# Tuning a helical minibinder against a PepSY-like domain

The target is a PepSY-like domain-containing protein from Pontibacter sp. 172403-2: MSVSFTSCQGEDVAPQDVPSVVTNTLMSAFPNATDLDWEKKNGSYEADFDIDTVDYEALLDASGKMLQVKHEITEVQLPETVKNTISQNYKDTRIDDAEMVEKGSDKYYQVELESSGPDQKLVFSADGVVQTDISYWD

The starting design is an 87-residue minibinder: NIRTIMRIIVIILEPILYPMKQELRPRQRALNAKYDEAKAYKKAGEMKKYEEAKAKVKEMIVKLLRLRKIYKKLSRLHSKLKFRLSQ

Folding the sequences together gives this model.
Amino acid sequence: MSVSFTSCQGEDVAPQDVPSVVTNTLMSAFPNATDLDWEKKNGSYEADFDIDTVDYEALLDASGKMLQVKHEITEVQLPETVKNTISQNYKDTRIDDAEMVEKGSDKYYQVELESSGPDQKLVFSADGVVQTDISYWD
Amino acid sequence: NIRTIMRIIVIILEPILYPMKQELRPRQRALNAKYDEAKAYKKAGEMKKYEEAKAKVKEMIVKLLRLRKIYKKLSRLHSKLKFRLSQ
């Protein structure tokens, strides 16, 4: 049994309202996707789906170009560089959520840190460098 | 009516979400400990123990990600309904 959610930032879109080129690109890249749901965001399409129980999201433009893809990971799956930066520069925090993001040939790691203060949403390069010019993908 | 259904779902979800969230941390700590154990076995050259710990780590990752996914889906539903009921 699967449960589908609507994003607060986008609008649910019925499968028949998604351009065929977008759906075809997703299904070609992820033929085993299950529990597929679509949202429309600023002229692009965001897919939520599962691959072997792992939570995935993909963002595609209206022409069917895959812009970025992410999936859930646990903190042990983060690069040591990222874990080291967190332990050194973000003391007294814990990792509440972690995701690996692919954008073209580039990999980024999105981490949500919990602390006594406000929670922090950070984007890291694979080398453990905080990226200030890349928006956190919710 | 639909608002009554939304309220019922919120009432059902609220006592579930906090214990579910609280279960994630102990499971993550246990996974971290097993992961460190596997690394120590590999460094020591205890390859049988390393392979056993590595297999356990893989199993624990799958189970934790599954629980986190369920929690995230229910938490998003709860937040959406609370927002709609506040309108």
């Amino acid at each position: 049994m699967s449960v589908s959610f609507t994003s607060c930032q986008g609008e649910d879109v019925a499968p028949q309202d998604v351009p065929s080129v977008v759906t075809n690109t997703l299904m070609s890249a992820f033929p085993n996707a299950t529990d597929l749901d679509w949202e429309k965001k600023n002229g692009s399409y965001e897919a939520d789906f599962d691959i072997d129980t792992v939570d995935y999201e993909a963002l595609l433009d209206a022409s069917g170009k895959m812009l970025q893809v992410k999936h859930e990971i646990t903190e042990v799956q983060l690069p040591e560089t990222v874990k080291n930066t967190i332990s050194q520069n973000y003391k007294d925090t814990r990792i509440d959520d972690a995701e690996m993001v692919e954008k073209g040939s580039d990999k980024y790691y999105q981490v949500e840190l919990e602390s006594s203060g406000p929670d922090q949403k950070l984007v890291f390069s694979a080398d453990g460098v905080v990226q200030t010019d890349i928006s956190y993908w919710d | 009516n639909i608002r009554t259904i939304m309220r019922i779902i919120v009432i059902i979800l609220e006592p579930i979400l906090y214990p579910m969230k609280q279960e994630l941390r102990p499971r993550q700590r246990a996974l971290n400990a097993k992961y460190d154990e596997a690394k120590a076995y590999k460094k020591a050259g205890e390859m049988k123990k390393y392979e056993e710990a590595k297999a356990k780590v893989k199993e624990m990752i799958v189970k934790l990600l599954r629980l986190r996914k369920i929690y995230k889906k229910l938490s998003r539903l709860h937040s959406k309904l609370k927002f709609r009921l506040s309108q």

The site is largely acidic. Binder helix 1 lies against target T74, E75 and V76, while helix 2 runs from that patch toward target E72, D50 and D97. All structures and binding outcomes here are a model's in silico predictions, not measurements.

Each mutant is made from, and compared with, the best design so far, called the template. Mutations are always in the binder, and target residues are labelled as such.

## Both helices around target E72 to Q77

The first mutant, K to N at position 21 with Q to H at position 28, underperforms in silico. K21 only grazes target D96 and Q28 rests on target E75, but neither replacement keeps a steady contact. Binder K72 also trades its salt bridge to target D97 for one to target D55. The lost packing at position 28 is a plausible cost.

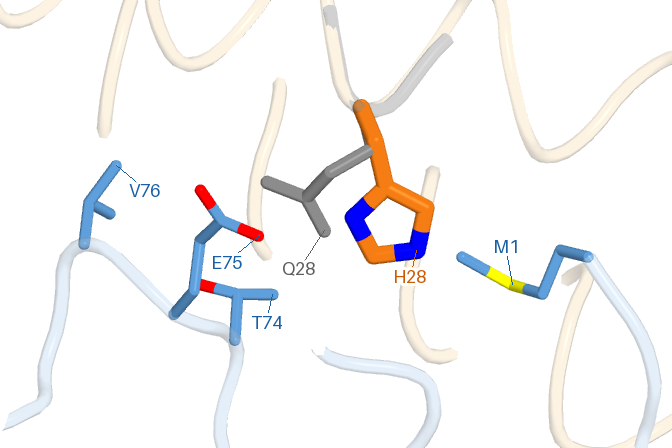
Q to H at position 28, with the old side chain gray, the new one orange, and target T74, E75 and V76 blue. These views use one predicted model apiece and draw its polar contacts as dashes; the text follows the consensus of the predictions, so the two can differ.

Combining R to E at position 25 with I to F at position 61 underperforms by a wide margin. In the template, R25 lies against the like-charged target R94, and I61 fits against target V76 and Q77. The mutant cannot be placed reliably. A ring may be too bulky at position 61, though the pairing leaves that unproven.

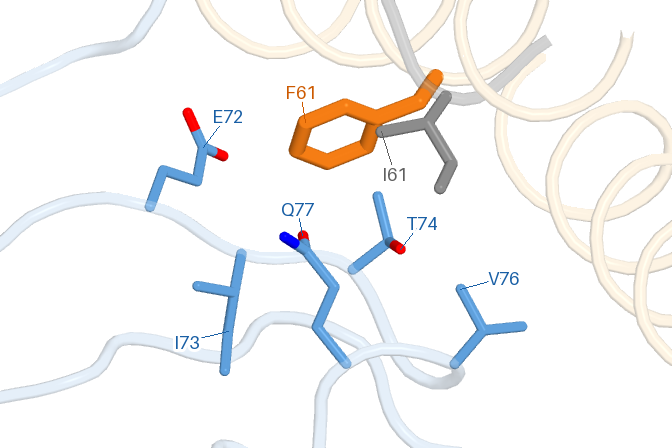
I to F at position 61, near target T74, V76 and Q77.

With L to M at position 31 and R to D at position 76, the design underperforms. Methionine covers target T74 and V76 as leucine does, and position 76 has no steady contact before or after. The contacts do not explain the drop, although added negative charge may suit this acidic target poorly.

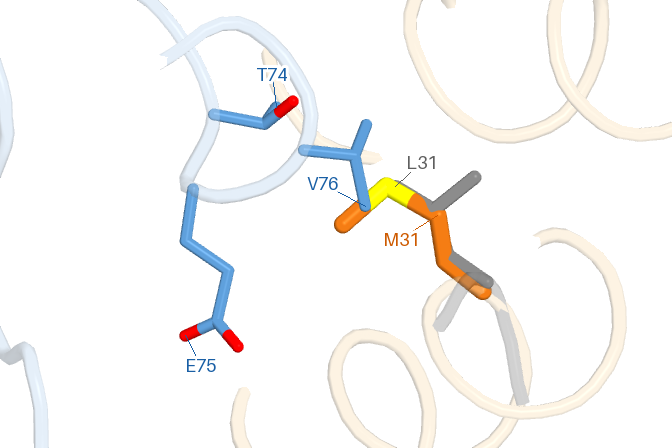
L to M at position 31, beside target T74, E75 and V76.

Q to R at position 28 plus K to R at position 72 underperforms badly in silico. Position 28 leaves target E75 for a salt bridge and backbone hydrogen bond with target D96. Position 72 keeps target E72 but exchanges target D97 for E99. Binder R76 gains salt bridges too, while N32 loses its packing on target E75. New charge pairs apparently do not make up for the disturbance.

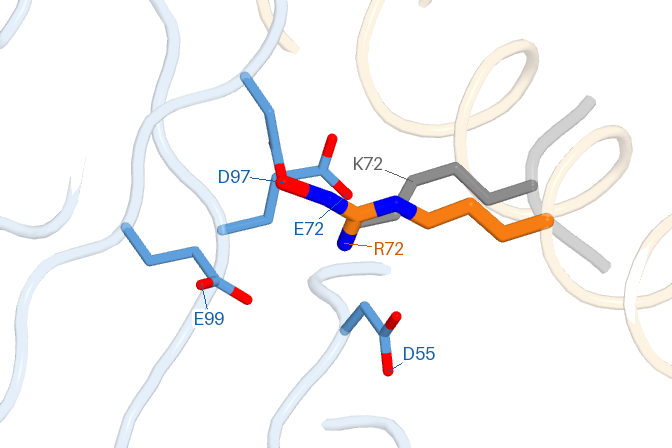
K to R at position 72, among target D55, E72, D97 and E99.

The next mutant carries R to I at position 7, N to A at position 32, Y to K at position 35 and D to A at position 36, and it greatly underperforms. No dependable binding arrangement emerges. R7 and D36 have no steady partners in the template, so suspicion falls on losing N32's hydrogen bond to target E75 and Y35's ring against target V76.

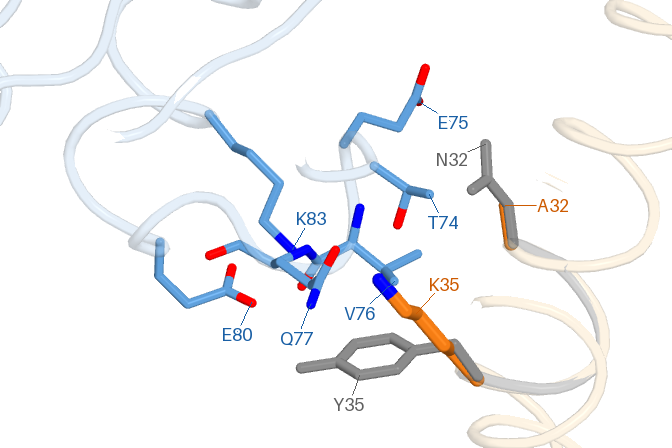
Y to K at position 35 and N to A at position 32, overlaid on the template's pose near target E75, V76 and E80.

Q to M at position 28 together with L to E at position 65 underperforms heavily. The template's Q28 leans on target E75, and L65 nestles against target E72, I73 and T74. The mutant's placement is uncertain, but a carboxylate at position 65 would be expected to sacrifice nonpolar packing and repel target E72.

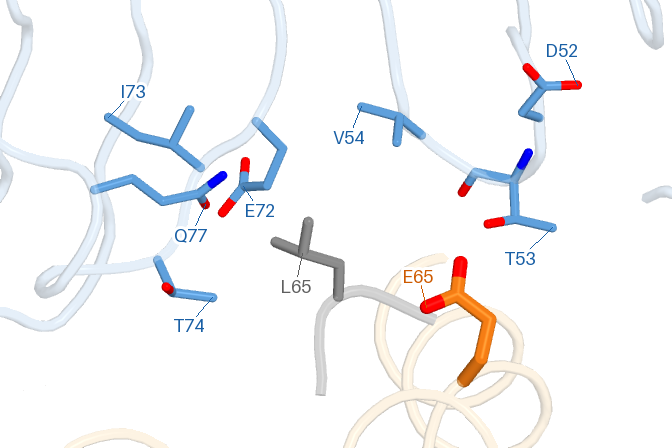
L to E at position 65, overlaid on the template's pose beside target E72, I73 and T74.

## The middle of helix 2 and its helix 1 neighbours

Changing V to T at position 62 and K to A at position 69 outperforms in silico, and this mutant becomes the template. Position 62 loses a faint contact with target T53. Alanine gives up lysine's salt bridge to target D50 and just brushes target T53 and D55, while binder R66 settles onto target T53. A small residue at position 69 may let the helix seat more comfortably, though neither mutation is tested alone.

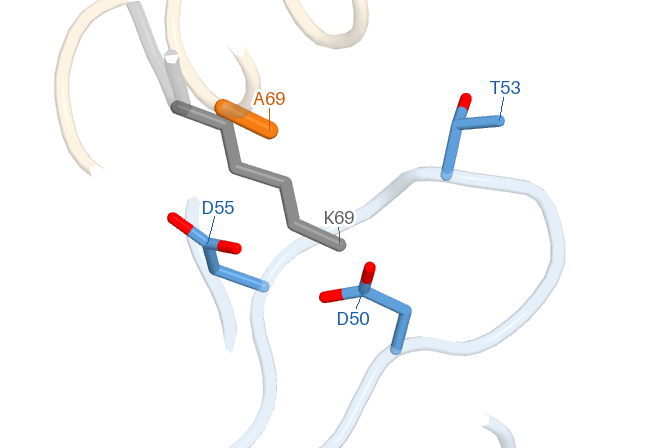
K to A at position 69, near target D50, T53 and D55.

Against this new template, L to D at position 31 with N to R at position 32 underperforms. Arginine replaces a hydrogen bond to target E75 with a salt bridge, and other charge pairs form nearby. Aspartate, however, hardly reaches target V76, where leucine covers both it and target T74. Binder Q28 also slips off target E75. The lost packing seems to outweigh the polar gains.

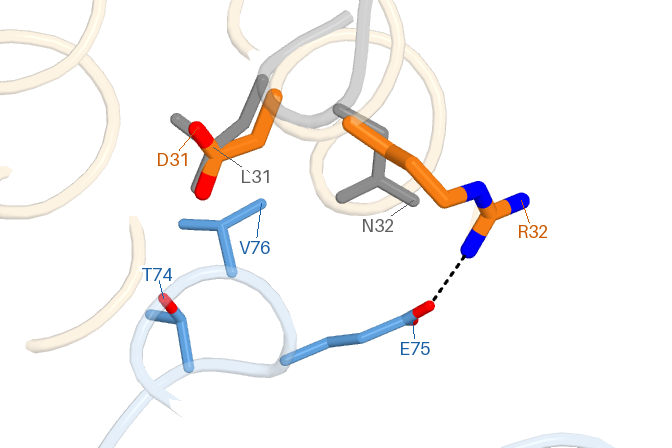
N to R at position 32 and L to D at position 31, beside target T74, E75 and V76.

A mutant with L to V at position 31, Y to M at position 35, R to E at position 66 and F to Y at position 83 underperforms severely. It has no trustworthy pose. In the template, L31 and Y35 share target V76, R66 meets target T53, and F83 has no steady partner. Shrinking both side chains around target V76 could be responsible, as could the charge reversal.

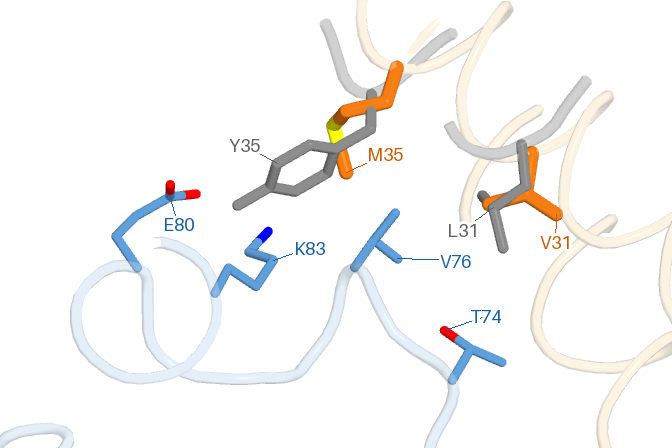
L to V at position 31 and Y to M at position 35, near target T74, V76 and E80.

R to E at position 25, now paired with L to Y at position 65, underperforms in silico. Locally, both look attractive. E25 turns a like-charge encounter with target R94 into a salt bridge, and Y65 retains leucine's contacts while adding hydrogen bonds to target Q77 and the backbone of target E72. But binder R68 loses its links to target D96 and D97, so accommodating the larger ring may carry a cost.

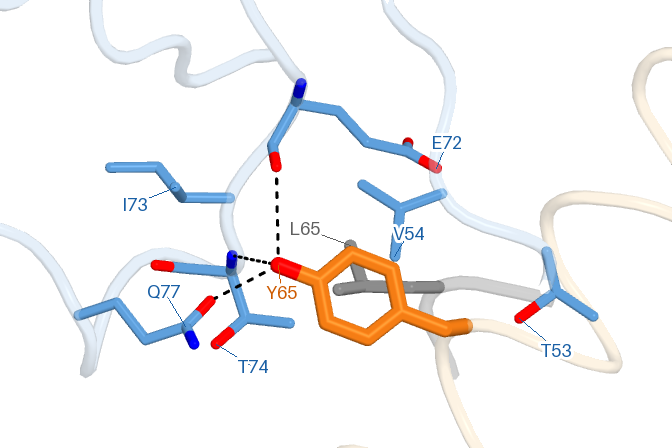
L to Y at position 65, among target V54, E72, I73, T74 and Q77.

The design also underperforms with R to D at position 68 and A to H at position 69. The binder shifts, and histidine hydrogen-bonds to target D50 and D55, where alanine makes little contact. Aspartate puts negative charge beside target E72 and D97, arginine's former salt-bridge partners, making repulsion a likely contributor.

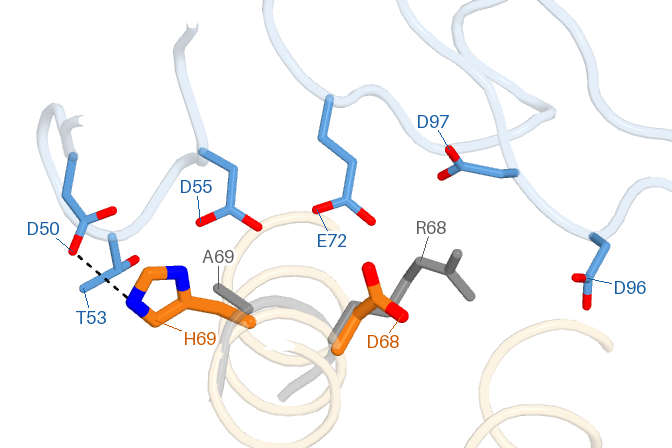
R to D at position 68 and A to H at position 69, near target D50, D55, E72 and D97.

R to L at position 68 with F to K at position 83 outperforms in silico, and both mutations enter the template. Leucine abandons arginine's salt bridges and backbone hydrogen bond to lie against target E72. Binder position 83, previously without a steady contact, skims target C8 and G10. As the pose shifts, binder K21 pairs with target D96, N32 packs against target E75, and K72 against target E72. The benefit may come from this overall reseating.

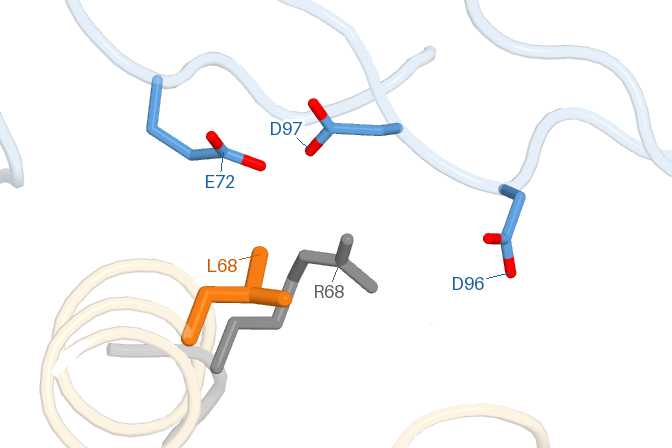
R to L at position 68, beside target E72, D96 and D97.

## The central patch and the far end of helix 2

Mutating I to Y at position 61 and K to Y at position 72 makes the design underperform sharply. In the template, I61 sits on target V76 and Q77, and K72 bridges target E72, D97 and E99. The mutant finds no convincing pose. Tyrosine cannot supply the positive charge at position 72 and may crowd position 61.

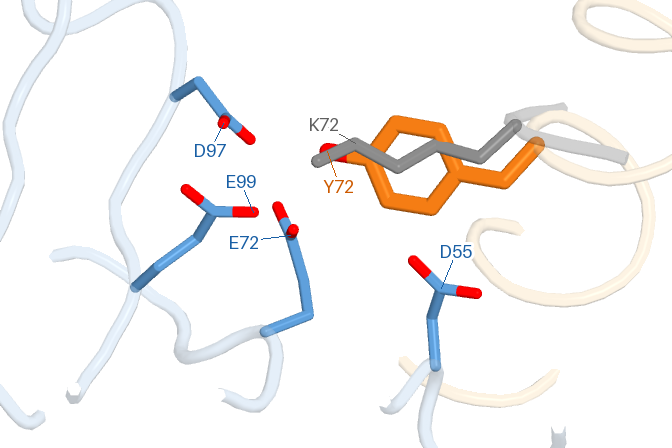
K to Y at position 72, overlaid on the template's pose among target E72, D97 and E99.

Together, N to Q at position 32, R to M at position 76, K to N at position 83 and R to K at position 84 underperform by a long way. The template's N32 hydrogen-bonds to target E75, R76 bridges target D55, and the other two make only glancing contacts. With the mutant's pose unresolved, lost positive charge and an overlong amide at position 32 are both possible causes.

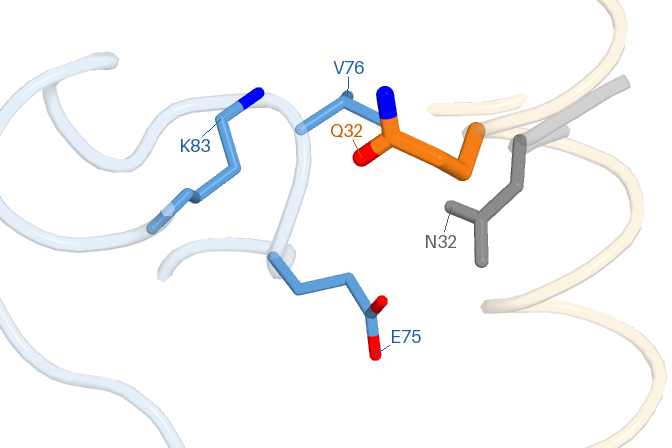
N to Q at position 32, overlaid on the template's pose near target E75 and V76.

Q to N at position 28 plus I to H at position 61 strongly underperforms in silico. The shorter asparagine scarcely reaches target E75, on which glutamine rests. Histidine gains hydrogen bonds to target T74 and Q77 but loses isoleucine's contact with target V76, suggesting that polar bonds are a poor substitute for packing here.

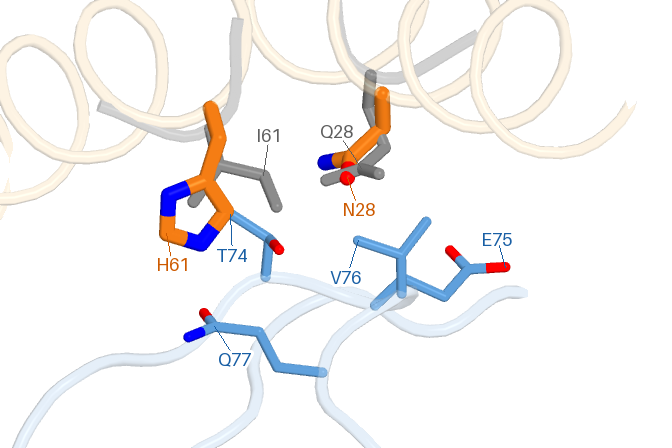
I to H at position 61 and Q to N at position 28, around target T74, E75, V76 and Q77.

Pairing Q to H at position 28 with K to A at position 80 also underperforms greatly. Histidine again fails to hold target E75, and alanine removes lysine's salt bridges to target D12, D37 and E39. Binder K21 loses target D96 as well, so the damage probably spans both ends of the interface.

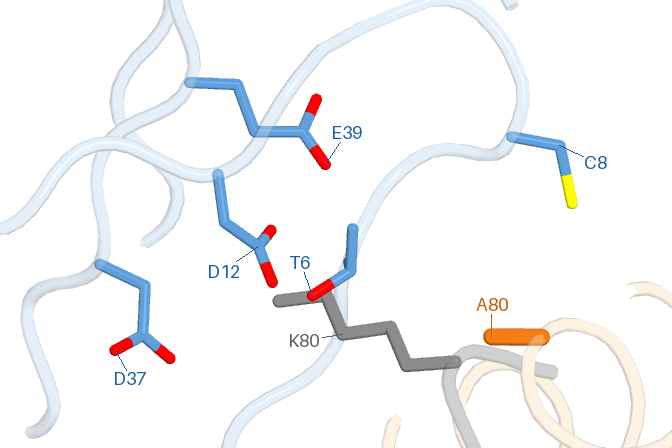
K to A at position 80, near target D12, D37 and E39.

With L to N at position 31 and A to E at position 69, the mutant underperforms drastically. Its position on the target is unclear. Asparagine would put a polar group where leucine covers target T74 and V76, and glutamate would bring a like charge to target D55, against which alanine now sits.

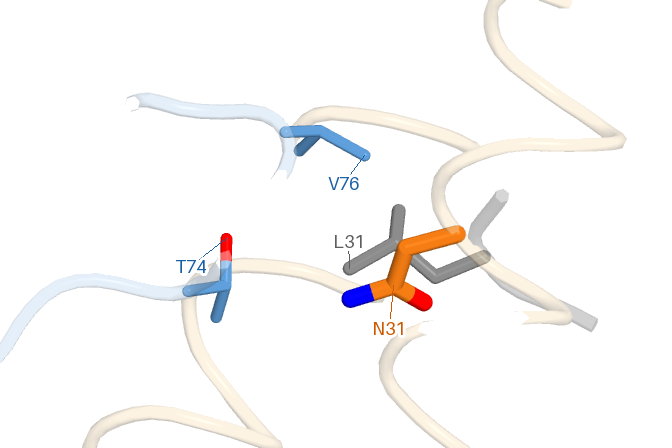
L to N at position 31, overlaid on the template's pose beside target T74 and V76.

## The margins of the interface

E to K at position 52 with K to F at position 83 underperforms by a large margin in silico. Position 52 has no steady contact either way. Phenylalanine meets target F5 where lysine skims target C8 and G10, while binder N32 and K80 lose packing on target E75 and D12, respectively. These modest changes do not readily explain so large a drop.

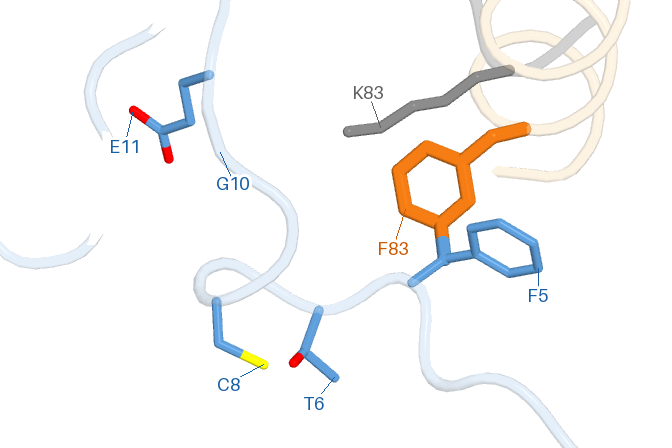
K to F at position 83, near target F5, C8 and G10.

Combining L to I at position 24, K to M at position 54, K to Q at position 58 and L to N at position 81 outperforms in silico, and all four are kept. None holds a steady target contact before or after. Binder Q28 gains a hydrogen bond to the backbone of target E75, while N32 loses its packing on that residue. The effect seems indirect, and no single mutation can be credited.

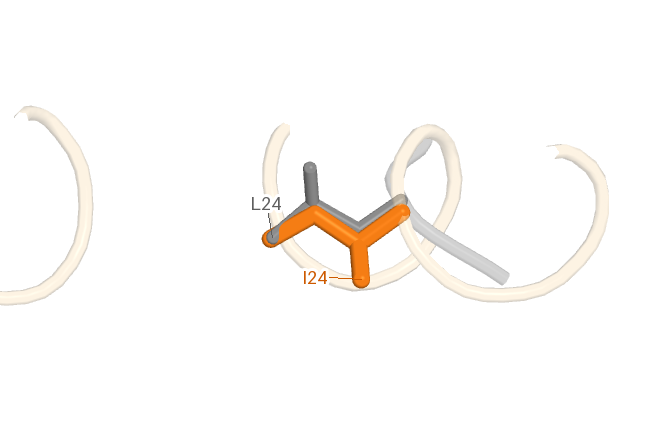
L to I at position 24, with no target residue close enough to be drawn.

## What this target wants from a binder

The best design, which far outperforms the start in silico, is: NIRTIMRIIVIILEPILYPMKQEIRPRQRALNAKYDEAKAYKKAGEMKKYEEAMAKVQEMITKLLRLLAIYKKLSRLHSKNKKRLSQ

It carries T62 and A69, then L68 and K83, then I24, M54, Q58 and N81, and its interface is predicted with confidence.

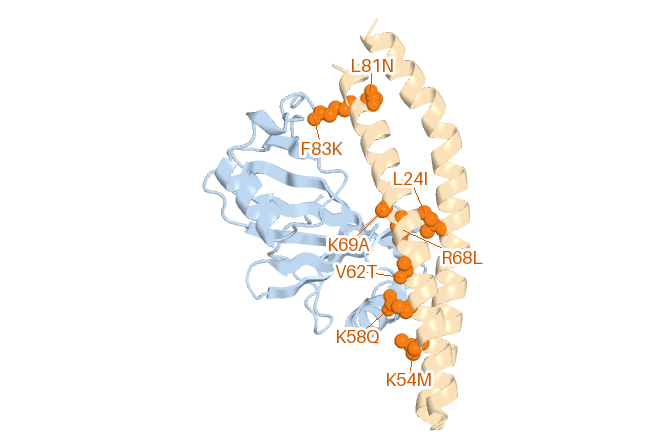
The whole final complex, with the target pale blue, the binder pale orange and side chains that differ from the start as orange spheres.

The predictions favor a nonpolar core, with binder L31, Y35, I61, L64 and L65 covering the stretch from target E72 to Q77. Beside it, the amides of Q28 and N32 hold target E75. Mid-helix, they favor leucine at position 68 and a small alanine at position 69, even though both replace residues that form salt bridges.

Around that core, the favored design meets acids with positive side chains. Binder K72 faces target E72, D97 and E99, R76 faces target D55, and K80 faces target D12 and E39. Binder K21, K39, K73 and R84 add further salt bridges.

Because mutations always come in groups, lessons about single positions remain inferences. Still, the predictions argue against polar residues at position 31, rings at position 61, acids at positions 65, 68 and 69, replacing Q28 or N32, and removing positive charge from positions 72, 76 and 80. They favor preserving the fit around target T74, E75 and V76 over trading it for extra hydrogen bonds or salt bridges.